Target, a bacterial antitoxin SocA-like Panacea domain-containing protein: MATVFDVADYILHQKGEMTAMKLQKLVYYSQAWGLVWDEAPLFDAKIEAWANGPVVPLLFQAHQGEYVVSREPRGDRNNLSDEQRETIDAVLAHYGDKAAAWLSDLTHREDPWRDARHGLADGERGNREITHASMAEFYGNL

Starting antibody Fv (heavy chain H:, light chain L:, each numbered sequentially; unprefixed residues are the target's): VH: EVQLQQSGAELVKPGASVKLSCTASGFNVAYQTMHWVKQRPEQGLEWIGRILAFLGLKKYDPKFQGKATITADTSSNTAYLQLSSLTSEDTAVYYCARIGSKDYWGQGTTLTVSS VL: DIVLTQSQKFMSTSVGDRVSVTCKASQNVGNYLAWYQQKPGQSPKALIYSASTRHSGVPDRFTGSGSGTDFTLTISNVQSEDLAEYFCQQFGSSVFTFGGGTKLEIK

The two are predicted to dock like this:
């Protein structure tokens, strides 16, 4: 199984430097559509419903103090299969030109994030998991 | 309610091409992975390929590369399977399907290739 | 392609019995295996996905088990309506494949 660091490394290789926030959203959508198209997760790291959208805390912790990231030395993009890279490339073609704020706003209108935020006020801190099941259900039934 | 309605039976000559259709209701075909499956008596089920039109993704079993072309038309909400250079080996029932958390299958289209 | 082998093409059983349909993959597919039922004249119907998870509406008597290369669909307390052909299907690779099928008959 690839890691979230392998996925992050690949995204940065393909798109270059970006904000940590944008990388988080592209990692999220890569996982979401990987669950739909490949019917398997790209990585096992937990995704949580934070106030500004889905976040992988493991990746966030690794990027603390960095607003912009250009490389991810904890990952090796060669650990991704050709099939996994094809899926991520399609996600990047569709979402990769969007601003981080646009992607964040999109996640706020989608059930996986909203359901994990149930009972929380807008902007309130929260850390409930966005499960593989919730993502597969939503993105596989659009 | 979700339904997949497939086009009617086809009788075609060897060497021709045919385009089979699968019209969806109750969901947008562009956002779902759509599959095509071939079934011959004694051969069971054979997966042909899949399309996710939203992301421009297609995948085929290598056995159907060059034989089959899967497309989708979002304006008519229809997935298509085109089969080229038809031979008697292409005589089969063809199913379209949406496979996921819930499965939906079309009723099947019988294709007969006969001289 | 990953080859799925269902070694028994035909099985005979009686109402109330317990039967097991086996499926062996040529490569490790993890738990990415599904089971389908096809009754005569009908389209296939999904029973099990991810090796052991029943689809909504599938009776509890259908149980999937196994991982890696060896998988089993068990039908407990067989009913007359379970007469069908059963197919395994893998999605552990980008090229999906089906097993050859097992026809279940009731004596």
């Amino acid at each position: 199984m690839a890691t979230v660091f392998d996925v992050a490394d690949y995204i940065l290789h393909q798109k270059g430097e970006m904000t940590a926030m944008k990388l988080q959203k592209l990692v999220y959508y890569s996982q979401a559509w990987g669950l739909v198209w490949d019917e398997a997760p790209l990585f096992d790291a937990k995704i949580e419903a934070w106030a500004n959208g889905p976040v992988v805390p493991l990746l966030f912790q690794a990027h603390q103090g960095e607003y912009v990231v250009s490389r991810e030395p904890r990952g090796d993009r060669n650990n991704l299969s050709d099939e996994q890279r094809e899926t991520i490339d399609a996600v990047l073609a569709h979402y990769g030109d969007k601003a981080a704020a646009w992607l964040s706003d999109l996640t706020h209108r989608e059930d996986p994030w909203r359901d994990a935020r149930h009972g929380l006020a807008d902007g309130e801190r929260g850390n409930r998991e966005i499960t593989h099941a919730s993502m597969a259900e939503f993105y596989g039934n659009l | 309610e979700v339904q997949l309605q497939q086009s009617g039976a086809e009788l075609v000559k060897p060497g021709a091409s045919v385009k089979l259709s699968c019209t969806a209701s109750g969901f947008n075909v562009a956002y779902q992975t759509m599959h095509w499956v071939k079934q011959r008596p004694e051969q069971g089920l054979e997966w042909i390929g899949r399309i996710l039109a939203f992301l421009g993704l297609k995948k085929y079993d290598p056995k159907f590369q060059g034989k089959a072309t899967i497309t989708a038309d979002t304006s008519s909400n229809t997935a298509y399977l085109q089969l080229s250079s038809l031979t008697s080996e292409d005589t089969a029932v063809y199913y379209c399907a949406r496979i996921g958390s819930k499965d939906y299958w079309g009723q099947g289209t019988t294709l007969t290739v006969s001289s | 392609d990953i080859v799925l082998t269902q070694s028994q093409k035909f099985m005979s059983t009686s109402v109330g019995d317990r039967v097991s349909v086996t499926c062996k993959a040529s490569q490790n597919v993890g738990n990415y295996l599904a089971w389908y039922q096809q009754k005569p004249g009908q389209s296939p119907k999904a029973l099990i996905y991810s090796a052991s998870t029943r689809h909504s509406g599938v009776p509890d008597r259908f149980t999937g088990s196994g991982s890696g290369t060896d998988f089993t669909l068990t039908i407990s307390n067989v009913q007359s309506e379970d007469l069908a052909e059963y197919f395994c299907q893998q999605f552990g690779s980008s090229v999906f494949t089906f097993g050859g099928g097992t026809k279940l008959e009731i004596k």

Every structure and every effect on binding described here comes from computation, not from experiment.

## Trial 1: H:52

Q: Were the binder to carry isoleucine in place of H:Leu52, how would it fare against the starting design, our first template?

A: Far worse, the prediction says. This CDR-H2 leucine rests against Trp33 and Trp37 on a target helix, and the variant has no reliable modelled placement. Isoleucine is equally hydrophobic but branches nearer the backbone, so shape probably matters here.

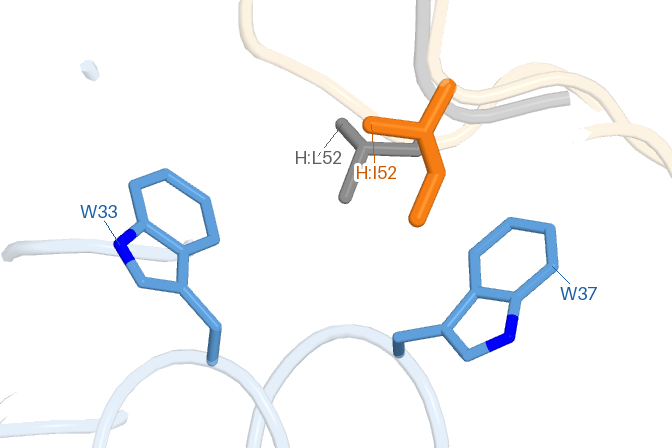
Isoleucine in place of H:Leu52, overlaid on the template's pose near Trp33 and Trp37, with the old side chain gray, the new one orange and target residues blue. These views use one predicted model apiece and draw its polar contacts as dashes; the text goes by what most predictions agree on, which may be fewer bonds.

## Trial 2: H:57 and L:91

Q: Which binds more strongly, the template or a variant with phenylalanine in place of H:Leu57 and isoleucine in place of L:Phe91?

A: The template, by a wide predicted margin. H:Leu57 in CDR-H2 lies against Trp37, Glu86 and Ala90, while L:Phe91 in CDR-L3 meets Glu39. The variant's position is uncertain. Crowding at H:57 or loss of the flat ring at L:91 could be responsible.

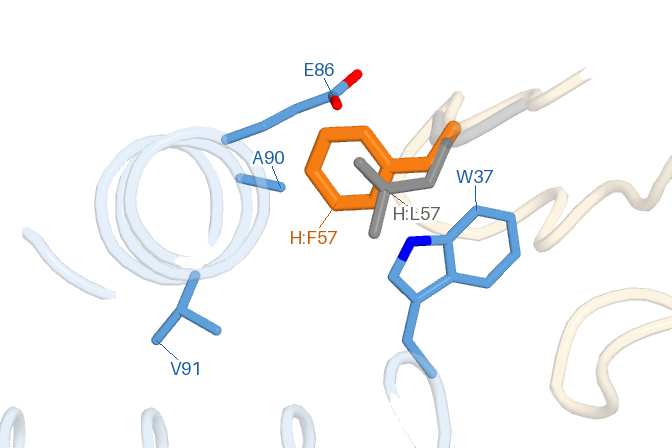
Phenylalanine in place of H:Leu57, overlaid on the template's pose near Trp37, Glu86, Ala90 and Val91.

## Trial 3: H:55 and H:57

Q: Is it harmful or helpful to put isoleucine in place of H:Leu55 and tryptophan in place of H:Leu57?

A: Very harmful, as modelled. H:Leu55 nestles against Trp33, Ala90 and His94, continuing the hydrophobic patch that H:Leu57 covers. No dependable complex emerges. These helices may accommodate altered branching or extra bulk poorly, though the substitutions cannot be judged separately.

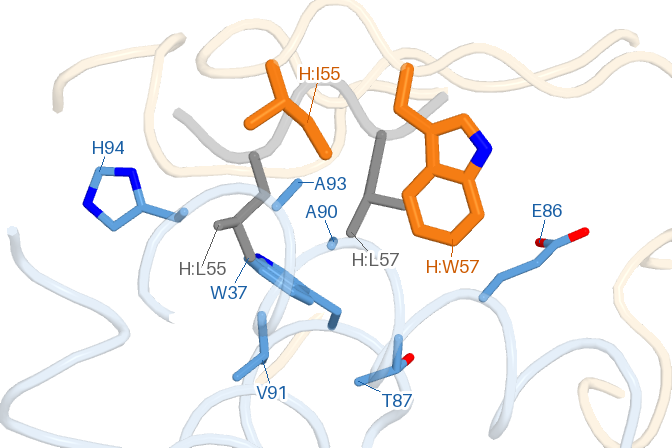
Isoleucine in place of H:Leu55 and tryptophan in place of H:Leu57, with Trp37, Glu86, Ala90 and His94.

## Trial 4: H:54 and H:58

Q: With histidine in place of H:Phe54 and tyrosine in place of H:Lys58, does the binder hold the target more tightly?

A: No; predicted binding is much weaker. In the template's CDR-H2, H:Phe54 contacts Trp33 and His94, whereas H:Lys58 only grazes Trp37 and Glu86. The variant cannot be placed with confidence. A smaller, more polar ring may suit Trp33 less well, but the tyrosine could also contribute.

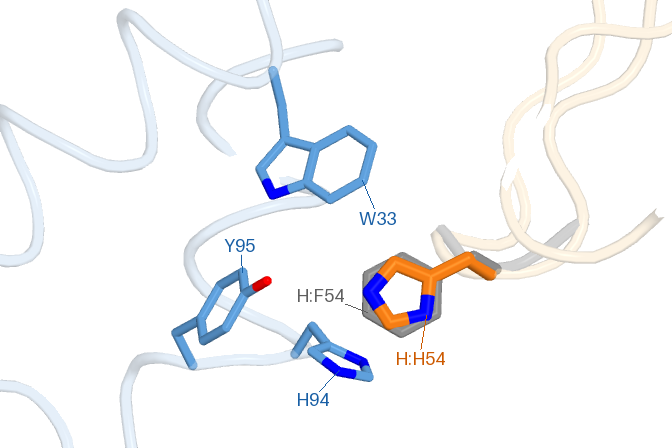
Histidine in place of H:Phe54, with Trp33, His94 and Tyr95.

## Trial 5: H:33

Q: Is valine in place of H:Thr33 enhancing, neutral or detrimental to affinity?

A: Enhancing, according to the prediction. Both side chains lean on Trp37 from CDR-H1, so the contacts alone do not explain the gain. Valine keeps threonine's shape while trading a hydroxyl for a methyl, which plausibly suits the nonpolar face of the tryptophan. This variant becomes the template.

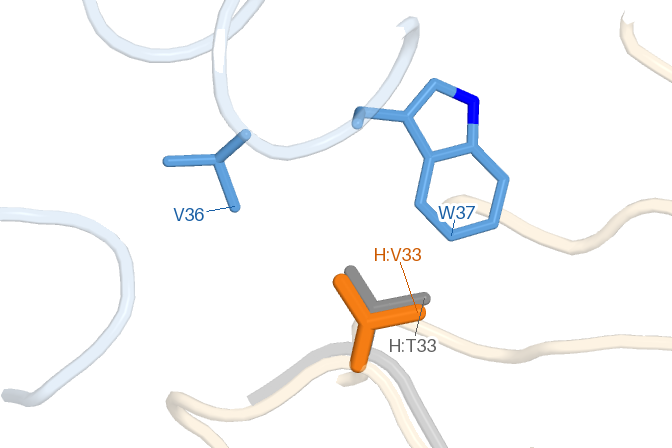
Valine in place of H:Thr33, with Val36 and Trp37.

## Trial 6: H:32 and L:94

Q: How would a binder with alanine in place of H:Gln32 and asparagine in place of L:Ser94 fare against the template?

A: Likely far worse. H:Gln32 in CDR-H1 hydrogen-bonds to the backbone of Gly140 and Leu142, and L:Ser94 in CDR-L3 touches and hydrogen-bonds to Glu83. The variant's modelled arrangement is unreliable. Alanine cannot replace the glutamine's bonds, and asparagine may be too large beside Glu83; either could matter.

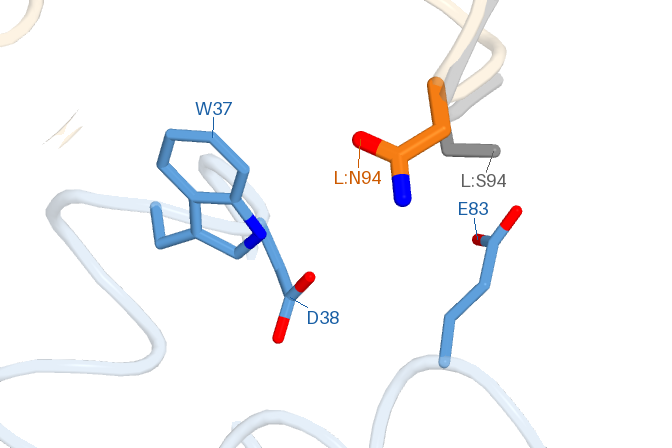
Asparagine in place of L:Ser94, with Trp37, Asp38 and Glu83.

## Trial 7: H:102 and L:94

Q: Rank the template against a variant with arginine in place of H:Lys102 and alanine in place of L:Ser94. Which binds more strongly?

A: The variant is predicted to be stronger. The CDR-H3 lysine has no lasting contact, but arginine forms a salt bridge with Glu137 and both packs against and hydrogen-bonds to Asn141. L:Ala94 still touches Glu83, without serine's hydrogen bond. Elsewhere, H:Gln32 loses its bond to the Leu142 backbone and H:Arg98 its bond to Asn141.

Arginine's broad charged tip may outweigh these losses, although its share of the gain is not isolated. Both substitutions join the template.

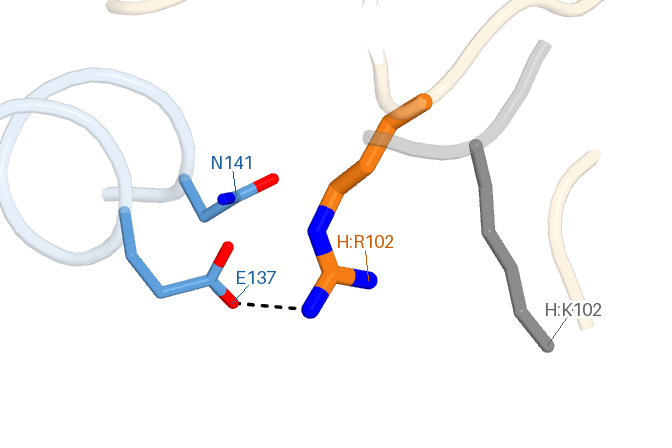
Arginine in place of H:Lys102, with Glu137 and Asn141.

## Trial 8: H:52

Q: Does threonine in place of H:Leu52 harm or help the complex?

A: It is expected to do great harm. The leucine's fit against Trp33 and Trp37 gives way to an uncertain placement. Threonine branches early, like isoleucine, and is also shorter and polar. Both results suggest that these rings favor leucine's particular reach and shape.

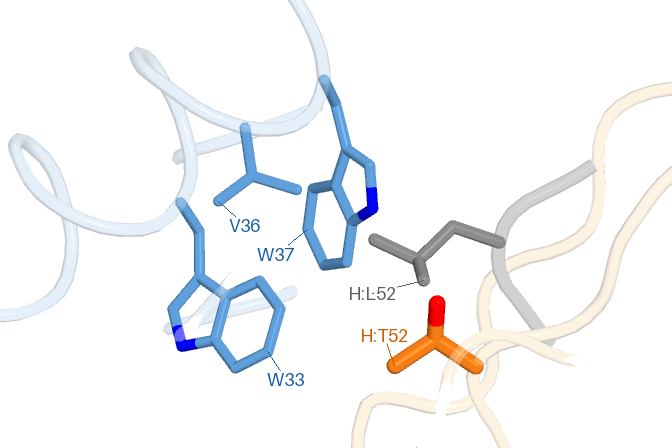
Threonine in place of H:Leu52, with Trp33, Val36 and Trp37.

## Trial 9: H:99 and L:91

Q: Does a variant with arginine in place of H:Ile99 and tryptophan in place of L:Phe91 bind more tightly than the template?

A: Yes, much more tightly in the prediction. The CDR-H3 isoleucine only brushes Glu39, an acidic loop residue, whereas arginine lies against it and forms a salt bridge. L:Trp91 keeps phenylalanine's packing on Glu39 and adds a hydrogen bond to its backbone, which the indole NH makes possible. Together they appear to complement both the charge and the backbone of Glu39.

Meanwhile, H:Arg50 gains a bond to the Trp37 backbone, and H:Gln32 and H:Arg98 recover theirs to Leu142 and Asn141. H:Arg102 gives up its salt bridge and its packing on Asn141. Both substitutions are carried forward.

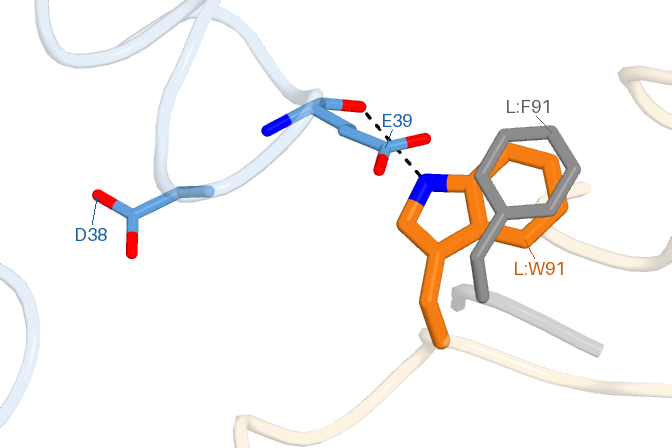
Tryptophan in place of L:Phe91, with Asp38 and Glu39.

## Trial 10: H:52 and L:96

Q: Glycine in place of H:Leu52, together with leucine in place of L:Phe96: enhancing, neutral or detrimental?

A: Strongly detrimental to predicted affinity. Glycine has no side chain to meet Trp33 and Trp37, and L:96 in CDR-L3 loses its faint touch on Glu39. H:Val33 slips off Val36, while H:Gln32 loses its Leu142 bond and gains packing on Gly140. Given the earlier results at H:52, the missing leucine is the likelier cause.

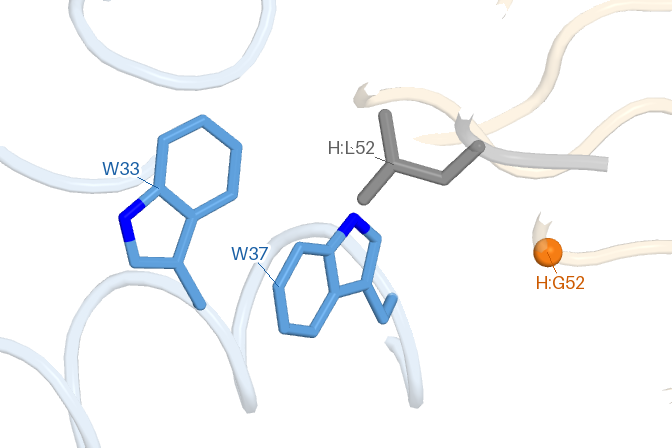
Glycine in place of H:Leu52, with Trp33 and Trp37.

## Trial 11: H:50

Q: Were the binder to carry tryptophan in place of H:Arg50, how would it compare with the template?

A: It would probably fare far worse. This CDR-H2 arginine lies along Trp37 and hydrogen-bonds to its backbone; with tryptophan, no trustworthy binding geometry is found. A rigid, bulky ring presumably cannot reproduce what the flexible, charged side chain does here.

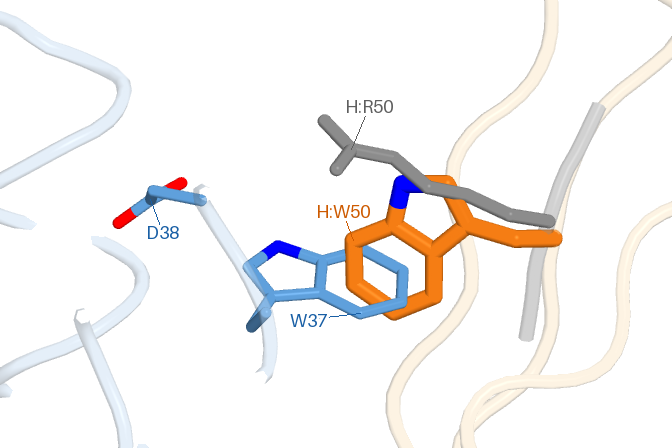
Tryptophan in place of H:Arg50, overlaid on the template's pose near Trp37 and Asp38.

## Trial 12: H:99

Q: Which ranks as the stronger binder, the template or the variant with proline in place of H:Arg99?

A: The template is computed to bind more strongly. Proline loses the salt bridge and packing with Glu39 and makes no stable contact of its own. This supports a contribution from the arginine itself, although proline may also constrain CDR-H3.

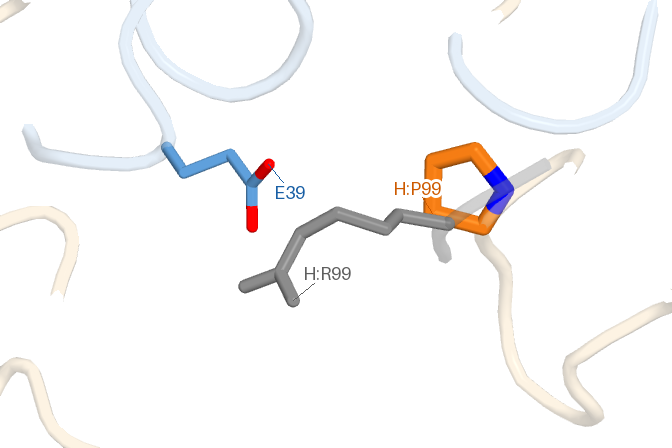
Proline in place of H:Arg99, with Glu39.

## Trial 13: H:98 and H:101

Q: Is asparagine in place of both H:Arg98 and H:Ser101 harmful or helpful?

A: Neither; the predicted effect is roughly neutral. Within CDR-H3, H:98 loses its hydrogen bond to Asn141. H:Asn101 retains serine's bond to Glu137, and also touches Ala136 and bonds to its backbone. H:Gln32 loses its bond to Gly140. Gains and losses may cancel, and the template stays.

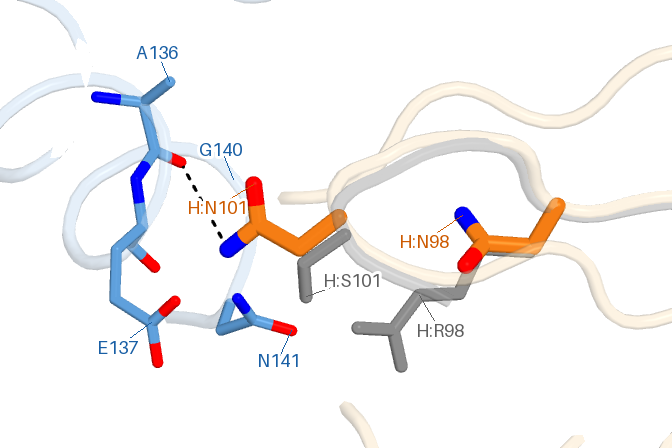
Asparagine in place of H:Arg98 and H:Ser101, with Ala136, Glu137, Gly140 and Asn141.

## Trial 14: H:98

Q: Does serine in place of H:Arg98 tighten binding?

A: No, modelled binding is essentially unchanged. The short serine loses arginine's hydrogen bond to Asn141, but H:Ser101 picks one up, while H:Gln32 releases the Leu142 backbone. Polar partners seem fairly interchangeable around this end of the target. The template stays.

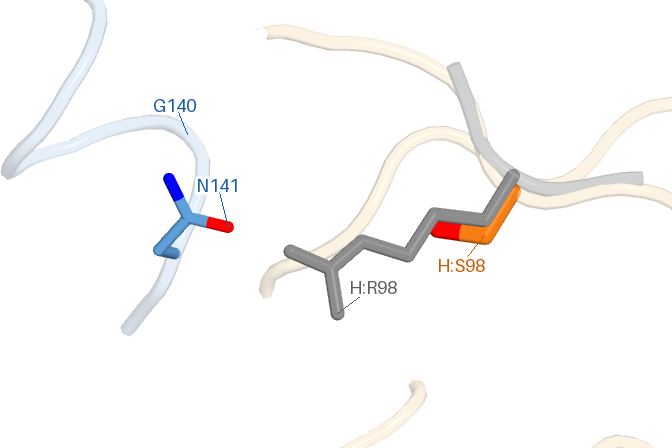
Serine in place of H:Arg98, with Gly140 and Asn141.

## What the predictions favor

The best design comes from trial 9 and carries H:Val33, H:Arg99, H:Arg102, L:Trp91 and L:Ala94. It has a confidently modelled interface and is predicted to bind far better than the start.

Final sequence: VH: EVQLQQSGAELVKPGASVKLSCTASGFNVAYQVMHWVKQRPEQGLEWIGRILAFLGLKKYDPKFQGKATITADTSSNTAYLQLSSLTSEDTAVYYCARRGSRDYWGQGTTLTVSS VL: DIVLTQSQKFMSTSVGDRVSVTCKASQNVGNYLAWYQQKPGQSPKALIYSASTRHSGVPDRFTGSGSGTDFTLTISNVQSEDLAEYFCQQWGSAVFTFGGGTKLEIK

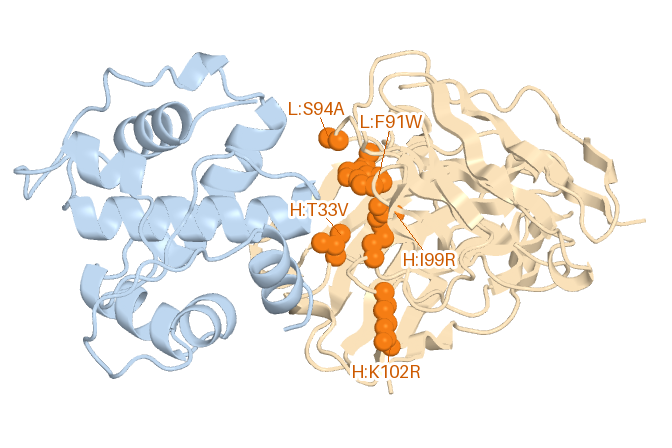
The whole final complex, with the target pale blue, the binder pale orange and side chains that differ from the start as orange spheres.

At Trp33, Val36, Trp37, Ala90 and His94, the predictions favor closely fitted hydrophobic side chains: valine at H:33, phenylalanine at H:54 and leucine at H:52, H:55 and H:57, with H:Arg50 alongside Trp37. The evidence is firmest for H:33, H:50 and H:52, which were each changed alone.

At Glu39, they favor a positive charge from H:99 together with a hydrogen-bonding aromatic ring at L:91. Beside Glu83, a small residue at L:94 appears sufficient.

Around Glu137 and the target's tail, they favor polar partners such as H:Gln32 and H:Ser101 but tolerate rearranged bonds. H:Arg98 is replaceable, and H:Arg102 does not keep its salt bridge in the final model.

The changes to avoid are early branching or shortening at H:52, tryptophan at H:50 and proline at H:99. Aromatic bulk at H:57 and removal of the H:Gln32 side chain also look risky, though both were tested only alongside other substitutions.